The target is a DUF4279 domain-containing protein from Luteibacter, possibly just one domain of it.

Target sequence: MTISVSLRIFSQDLTAADIVASLNLTPTRQWTKGEIRTAPSGRVLDGVWENTYVTFRLMDGQRIGLADALSSCVRQLDHLASVLDKLRQRGAKTELFVGWFLDKDGGDALPSDLLVALSNLGLDLSLDVYTADTHSKAHP

Starting nanobody, numbered sequentially along the chain: QVQLQESGGGLVQAGGSLRLSCAASGSDDEDDAMGWYRQAPGKQREFVAISHMTITFEAGSVKGRFTISRDNAKNTVYLQMNSLEPEDTAVYYCNVKVGHDGYWGQGTQVTVSA

The two are predicted to dock like this:
């Protein structure tokens, strides 16, 4: 199985610059609510961003299980627990966004101490799961 | 607010190749998942391929024949389809996931004749 993980932060009240400065991490993508929307190419799009958004890449394409990937991310973010809490006190939503790529049907167990660690960081878990072998026509 | 423009479908003989393109406008993050699904007549829509960050991932039924690639500067995803078979005949849909929401293109027809 292959895993990708990003830290994502959403806000109605903060700027992307405030969030980035607070975390002192290098963002992959950011925008502030009310700015004119642009594509990554710089092309102007219709309307304005309706929320502030910042994303930070933590793990990209690791051949690892979900529990081990999340444990690694928790260790990476442990020193930022207070900063993340302050951002949430100001109304931010904080999450880990996970891409989970399975060569065949399967799963992973998330130990309870890992779940506690995620909760202590205040991180929601957003999962996108893809499987190569799922078929609609035949049942095992 | 995300608009998807698909192209590259058509009629091809078995063993032939096609390249599908999907340009996204309003996609917000190069880490957004972009990919392809297909639906043959009378069947459910099925996963074909996805690009997410540096990961490319293809369904087992097309692995080795189809290759997904992505040009982040153009916010465009491509599906190179080689060694096409009649069972690949379907409407191919582009999909982009932005945050927790998914967006679909209108579909492009691919028809593979024997």
């Amino acid at each position: 199985m292959t895993i990708s993980v990003s830290l994502r932060i959403f806000s109605q009240d903060l700027t992307a610059a405030d969030i980035v400065a607070s975390l002192n991490l290098t963002p992959t993508r950011q925008w502030t609510k009310g700015e004119i929307r642009t594509a990554p190419s710089g092309r102007v799009l219709d309307g304005v961003w309706e929320n502030t958004y910042v994303t930070f890449r933590l793990m990209d394409g690791q051949r690892i299980g979900l529990a081990d990937a999340l444990s690694s991310c928790v260790r990476q973010l442990d020193h930022l627990a207070s900063v993340l809490d302050k951002l949430r006190q100001r109304g931010a939503k904080t999450e880990l966004f996970v891409g989970w790529f399975l060569d065949k049907d399967g799963g992973d167990a998330l130990p309870s101490d890992l779940l506690v660690a995620l909760s202590n960081l205040g991180l929601d878990l957003s999962l996108d799961v893809y499987t190569a072998d799922t078929h609609s026509k035949a049942h095992p | 607010q995300v608009q998807l423009q698909e192209s590259g479908g058509g009629l091809v003989q078995a063993g032939g190749s096609l390249r599908l393109s999907c340009a996204a406008s309003g996609s917000d993050d190069e880490d957004d998942a972009m990919g392809w699904y297909r639906q043959a007549p009378g069947k459910q829509r099925e996963f074909v391929a996805i690009s997410h960050m540096t990961i490319t991932f293809e369904a087992g039924s097309v692995k080795g024949r189809f290759t997904i690639s992505r040009d982040n500067a153009k916010n465009t995803v491509y599906l190179q389809m080689n060694s096409l078979e009649p069972e690949d005949t379907a409407v191919y849909y582009c999909n982009v996931k932005v945050g927790h929401d998914g967006y679909w293109g209108q579909g492009t027809q691919v028809t593979v004749s024997a």

Every structure and binding outcome here is a computer prediction, not a measurement.

In the binder's CDR1, Asp28 lies against the target's Trp31 and Trp49, forms a salt bridge with Arg37 and bonds through its backbone to Arg29. What does Asp28Tyr do to binding?

Result: Predicted binding is essentially unchanged. The tyrosine gives up those partners for the target's Ala39 and Pro40, which may compensate. The starting design remains the baseline, the best design so far.

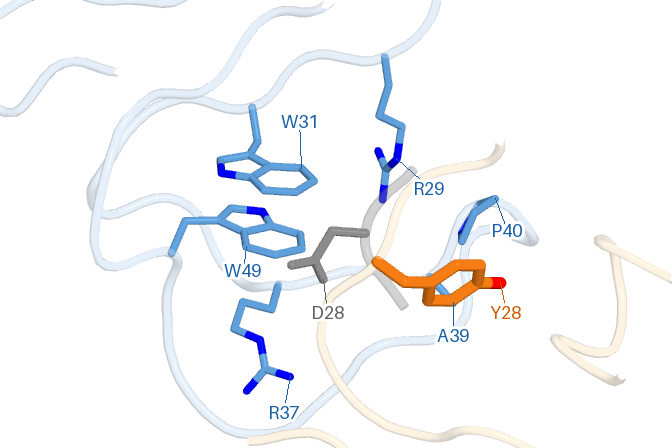
Asp28Tyr near the target's Arg29, Trp31, Arg37, Ala39, Pro40 and Trp49, with the old side chain gray, the new one orange and target residues blue. Here and below, any dashes link polar atoms that lie close in one sampled model; the text follows the consensus of the predictions, so the two can differ.

The binder's Ile55, in CDR2, touches the target's Thr2, Gly61 and Phe101. Is Ile55Val enhancing, neutral or detrimental?

Result: Enhancing, in the prediction, and the swap joins the baseline. Valine keeps only Phe101, and the binder's His52 loses a hydrogen bond to the target's Ser4. These contacts do not explain the gain.

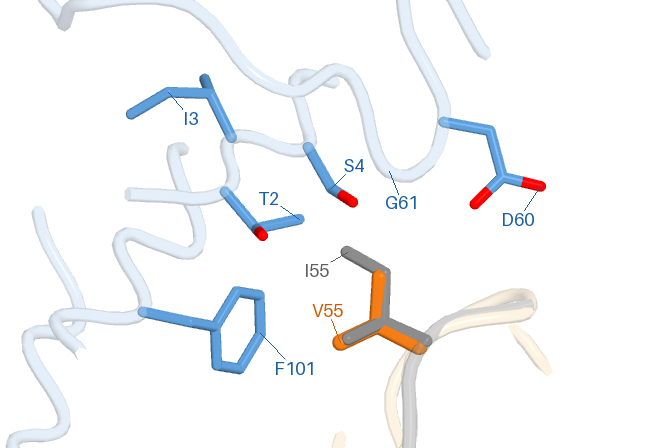
Ile55Val with the target's Thr2, Ser4, Gly61 and Phe101.

Nearby in CDR2, His52 rests on the target's Phe97 and Phe101. Would His52Leu hurt the binder's grip?

Result: No, it is predicted to improve it, so this swap carries forward. Leucine meets the same two rings, and a nonpolar side chain probably suits them better than a histidine left without its hydrogen bond.

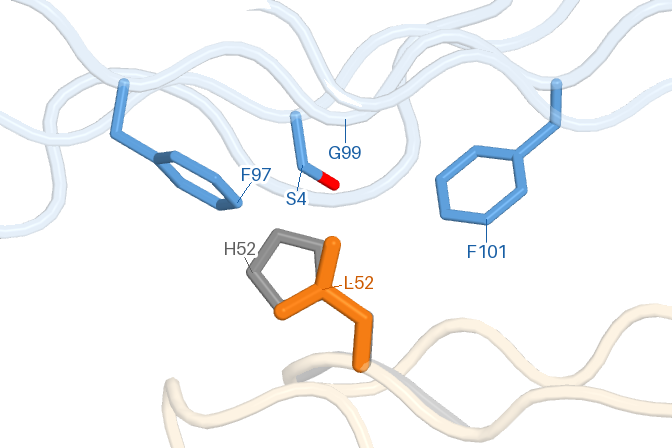
His52Leu beside the target's Phe97 and Phe101.

The binder's Ser27, in CDR1, has no lasting contact, while Ile50, in CDR2, touches the target's Phe101 and Tyr130. After Ser27Asp and Ile50Val together, does the binder attach better?

Result: Yes, it is expected to, and both swaps enter the baseline. Val50 keeps both aromatic partners. Asp27 takes the role Asp28 had at the start, engaging the target's Arg29, Trp31, Arg37 and Trp49. The binder's Asp29 and Asp32 gain salt bridges to the target's Arg29 and Arg8, respectively. Extra negative charge plausibly suits this arginine-rich surface, but neither swap can be credited alone.

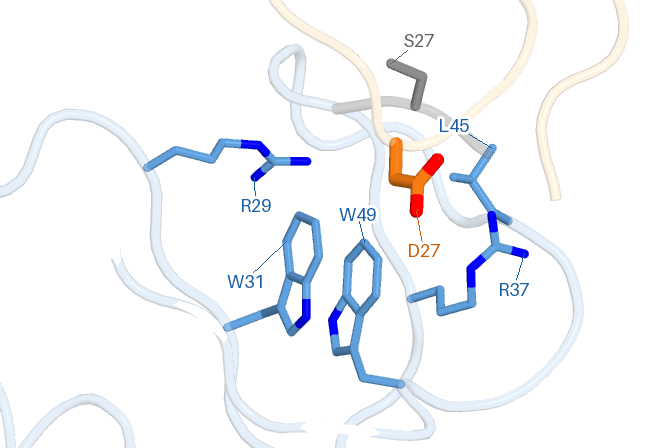
Ser27Asp among the target's Arg29, Trp31, Arg37 and Trp49.

In the binder's CDR3, Gly99 offers only a backbone hydrogen bond to the target's Arg8. How does Gly99Gln affect binding?

Result: It enhances modelled binding and is kept. Glutamine preserves that bond, lies against the target's Phe10 and Tyr53, and hydrogen-bonds to Asn51. It seems to fill unused space, outweighing the loss of the salt bridge from the binder's Asp32.

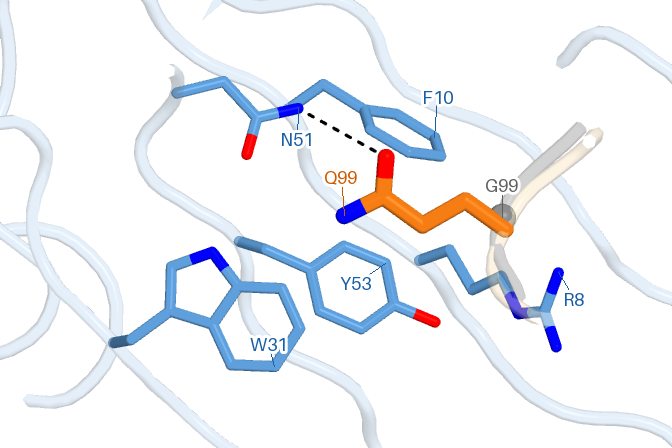
Gly99Gln with the target's Arg8, Phe10, Asn51 and Tyr53.

Back in CDR2, Val50 touches the target's Phe101 and Tyr130, and Phe57 spreads across Phe101, Leu102, Asp103, Tyr130, Thr131 and Ala132. How would you classify Val50Glu combined with Phe57Asn?

Result: Strongly detrimental in the prediction, so the baseline stands. No reliable binding arrangement emerges. A charge and a small amide probably make poor partners for this largely nonpolar patch, though their effects cannot be separated.

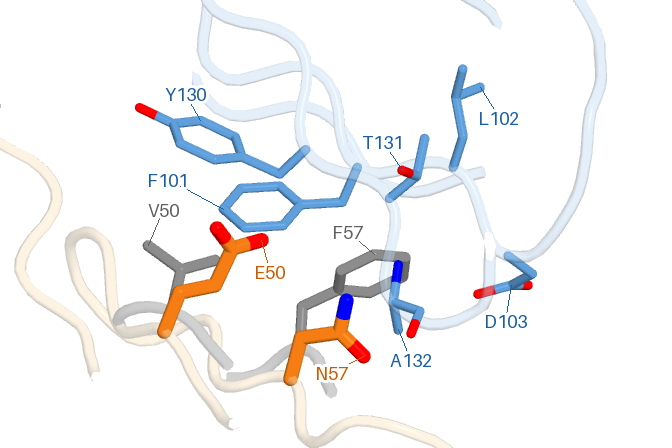
Val50Glu and Phe57Asn with the target's Phe101, Leu102, Tyr130 and Ala132.

The binder's Asp31, in CDR1, hydrogen-bonds to the target's Thr28 and forms a salt bridge with Arg57. Its Thr54, in CDR2, makes two hydrogen bonds with the target's Asp60. Would Asp31Thr plus Thr54Ile weaken the grip?

Result: Yes, predicted binding falls sharply, and neither swap is kept. The binder cannot be placed with confidence. The lost charge, an isoleucine crowding the target's Asp60, or both could be responsible.

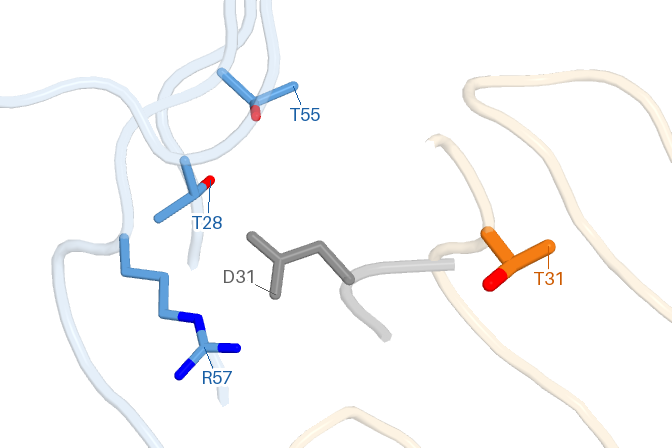
Asp31Thr, laid onto the baseline's pose, near the target's Thr28, Thr55 and Arg57.

In CDR1, Asp29 has a salt bridge with the target's Arg29 and touches Pro40. Does the binder attach better after Asp29Thr?

Result: No, it is expected to attach about as before, and the baseline stays. Threonine touches both partners without the charge, suggesting that this salt bridge is dispensable.

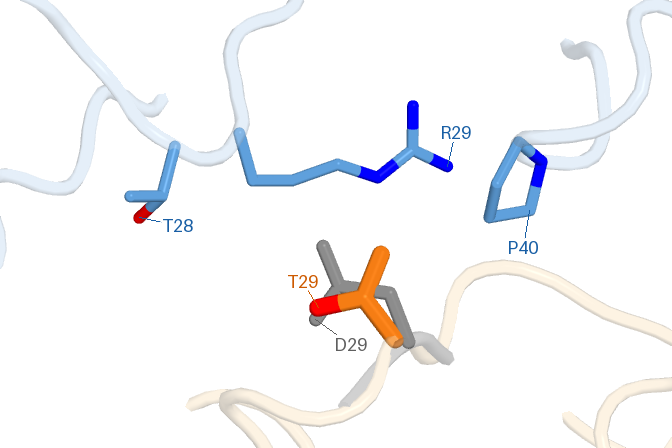
Asp29Thr beside the target's Thr28, Arg29 and Pro40.

Recall that the binder's Asp31 holds the target's Thr28 and Arg57, while its Phe57 covers the patch around Phe101 and Tyr130. What do Asp31Phe and Phe57Ala together do?

Result: They greatly impair predicted binding and are set aside. The binder shifts on the target. Phe31 makes only a backbone bond to the target's Arg29, and Ala57 reaches only Phe101. The binder's Asp32 gains salt bridges, but these apparently cannot make up for disturbing two sites at once.

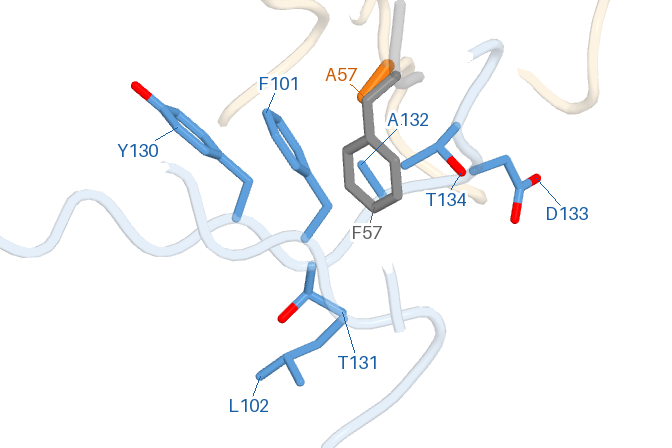
Phe57Ala with the target's Phe101, Leu102, Tyr130, Thr131 and Ala132.

Now take the binder's Thr54 alone, with its hydrogen bonds to the target's Asp60. Is Thr54Ala enhancing, neutral or detrimental?

Result: Neutral, as modelled, leaving the baseline in place. Alanine only grazes the target's Arg57 and Asp60, so those bonds appear optional. The decline with Asp31Thr and Thr54Ile therefore more likely reflects the lost aspartate or isoleucine's bulk.

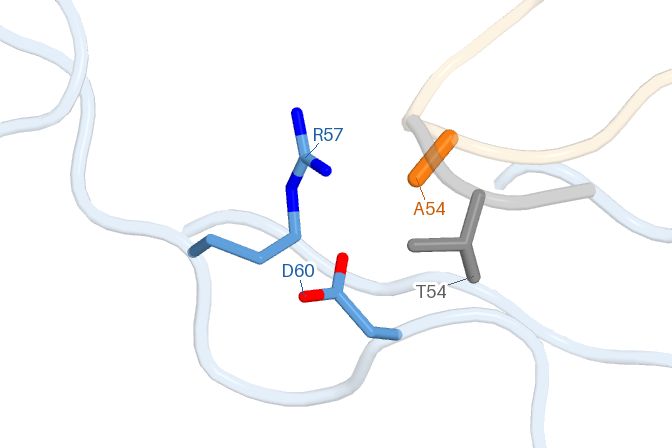
Thr54Ala near the target's Arg57 and Asp60.

The binder's Asp28 now just brushes the target's Pro40, and its His100, in CDR3, hydrogen-bonds to the target's Glu95. Would Asp28Asn with His100Arg hurt the grip?

Result: No, predicted binding holds steady, and the baseline is unchanged. Asn28 stays peripheral, while Arg100 forms a salt bridge with Glu95. Trading one polar link for another may bring little net benefit.

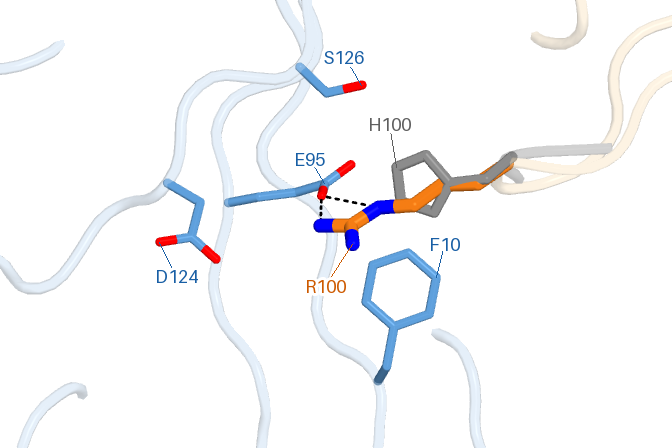
His100Arg with the target's Phe10, Glu95, Asp124 and Ser126.

This step returns to the binder's Phe57, whose ring spans the target's Phe101 to Asp103 and Tyr130 to Ala132. Does Phe57Ile make the binder attach better?

Result: No, it is predicted to attach less well, so phenylalanine stays. Isoleucine reaches only Phe101 and Ala132. Being nonpolar is apparently not enough; the ring's breadth seems to matter, which also fits both paired swaps involving this position.

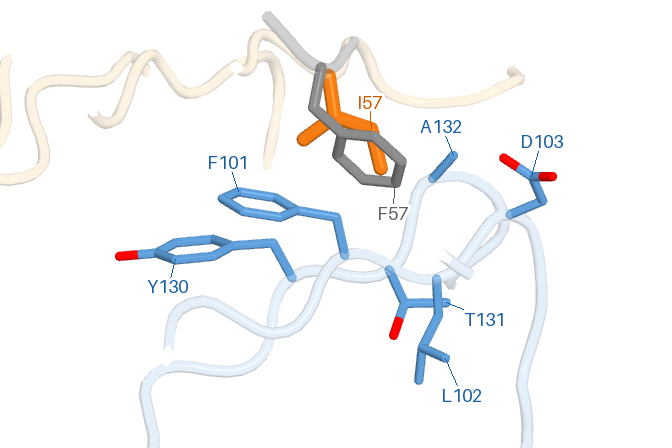
Phe57Ile against the target's Phe101, Leu102, Asp103, Tyr130, Thr131 and Ala132.

The binder's Gln99 bonds to the target's Arg8 and Asn51 and rests on Phe10 and Tyr53. What does Gln99Leu do to binding?

Result: It impairs computed binding, and glutamine is retained. Leucine keeps the aromatic contacts but loses both hydrogen bonds. Taken with the earlier glycine, this suggests that the site rewards packing and polar bonding together.

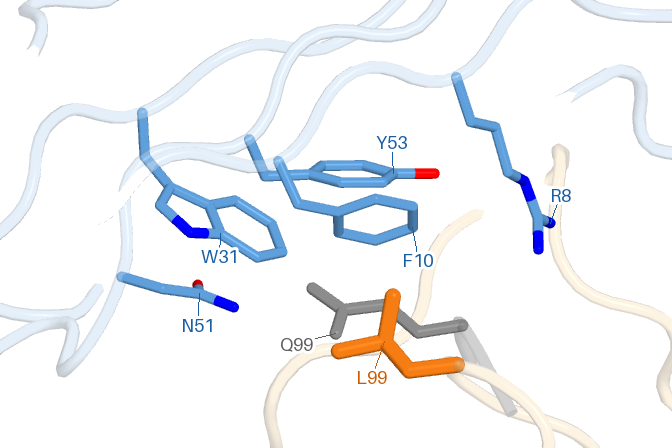
Gln99Leu among the target's Arg8, Phe10, Asn51 and Tyr53.

Also in CDR3, Lys97 hydrogen-bonds to the target's Tyr130. Where would you place Lys97Tyr, from enhancing to detrimental?

Result: It is predicted to be detrimental and is dropped. Tyrosine finds no stable partner, and new links from the binder's Asp31 and Asp32 to the target's Arg8 do not compensate. Lysine's flexible reach and amino group probably suit this spot better than a rigid ring.

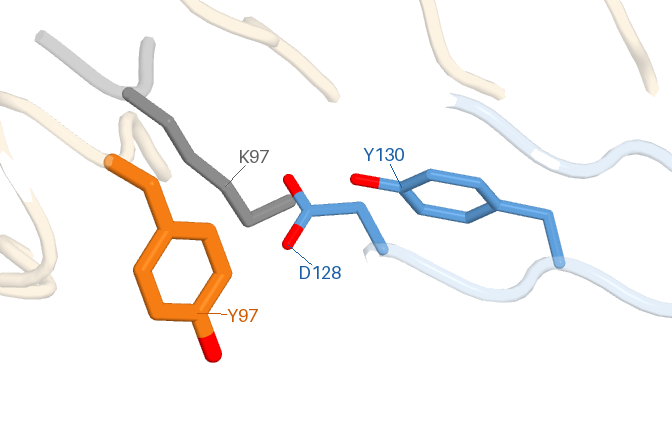
Lys97Tyr near the target's Asp128 and Tyr130.

The binder's Glu58, in CDR2, makes only glancing contact with the target's Ala132. Would Glu58Tyr loosen the grip?

Result: No, modelled binding stays level, and the baseline holds. Tyrosine likewise scarcely meets Ala132, so this side chain probably lies outside the working interface.

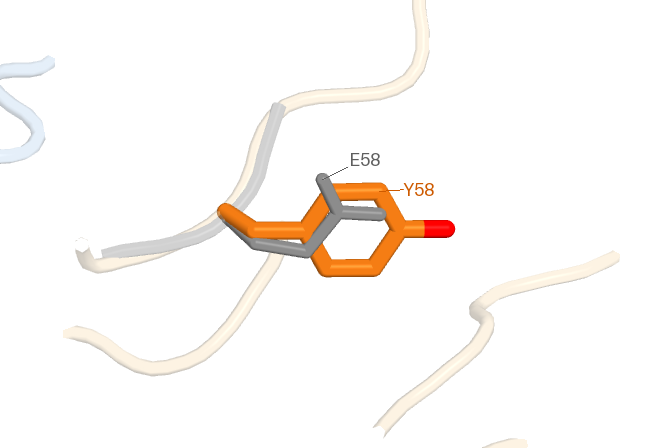
Glu58Tyr, with no target residue close enough to be drawn.

In the binder's CDR1, Gly26 skims the target's Ala39, Pro40 and Leu45. After Gly26Glu, does the binder attach better?

Result: No, it is expected to attach less well, so glycine remains. Glutamate gains a salt bridge with the target's Arg37, but the binder's Gln1 loses its hold on that arginine, and its Asp27 loses the backbone bond to the target's Arg29. The added side chain may disturb a loop that was already well placed.

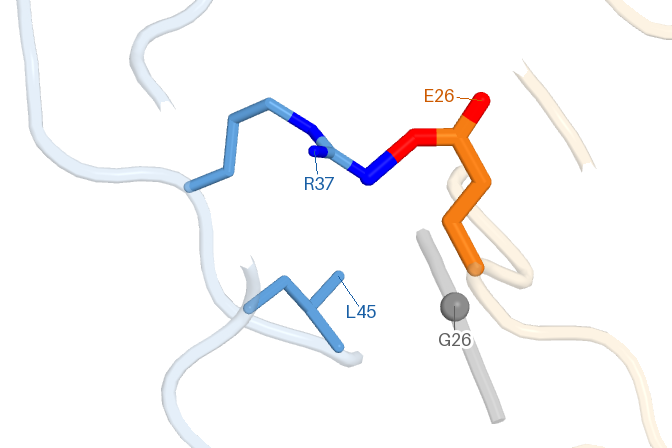
Gly26Glu beside the target's Arg37 and Leu45.

The best design carries Ser27Asp, Ile50Val, His52Leu, Ile55Val and Gly99Gln. It is predicted to bind far better than the start, with a confidently modelled interface.

Final sequence: QVQLQESGGGLVQAGGSLRLSCAASGDDDEDDAMGWYRQAPGKQREFVAVSLMTVTFEAGSVKGRFTISRDNAKNTVYLQMNSLEPEDTAVYYCNVKVQHDGYWGQGTQVTVSA

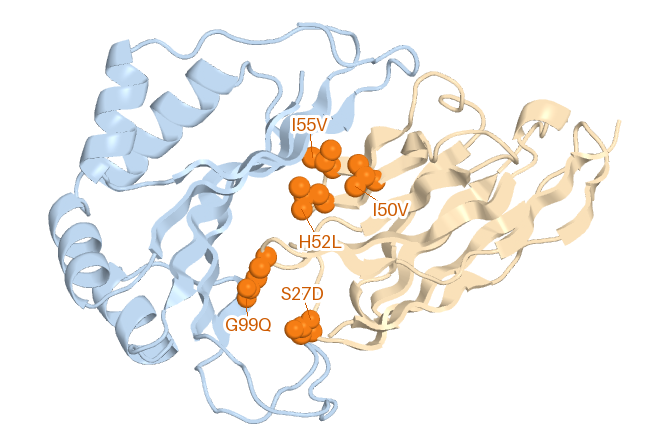
The final complex, with the target pale blue, the binder pale orange and side chains that differ from the start as orange spheres.

So what does this target want? The predictions favor nonpolar cover for its Phe97, Phe101 and Tyr130, supplied by a broad ring at binder position 57, leucine at 52 and valines at 50 and 55, with framework Phe47 alongside. They favor an acidic CDR1, with Asp27 facing the target's Arg37, and Glu30 and Asp31 facing its Arg57, although none of these is tested alone. In CDR3, they favor a glutamine at 99 that both packs and hydrogen-bonds, and a lysine at 97 that reaches the target's Tyr130.

Binder positions 28, 29, 54, 58 and 100 tolerate the swaps noted as neutral. The predictions argue against shrinking Phe57, making positions 50 and 57 polar together, or putting leucine at 99, tyrosine at 97 or glutamate at 26. They also counsel caution with Asp31, since both paired swaps that remove it fare much worse.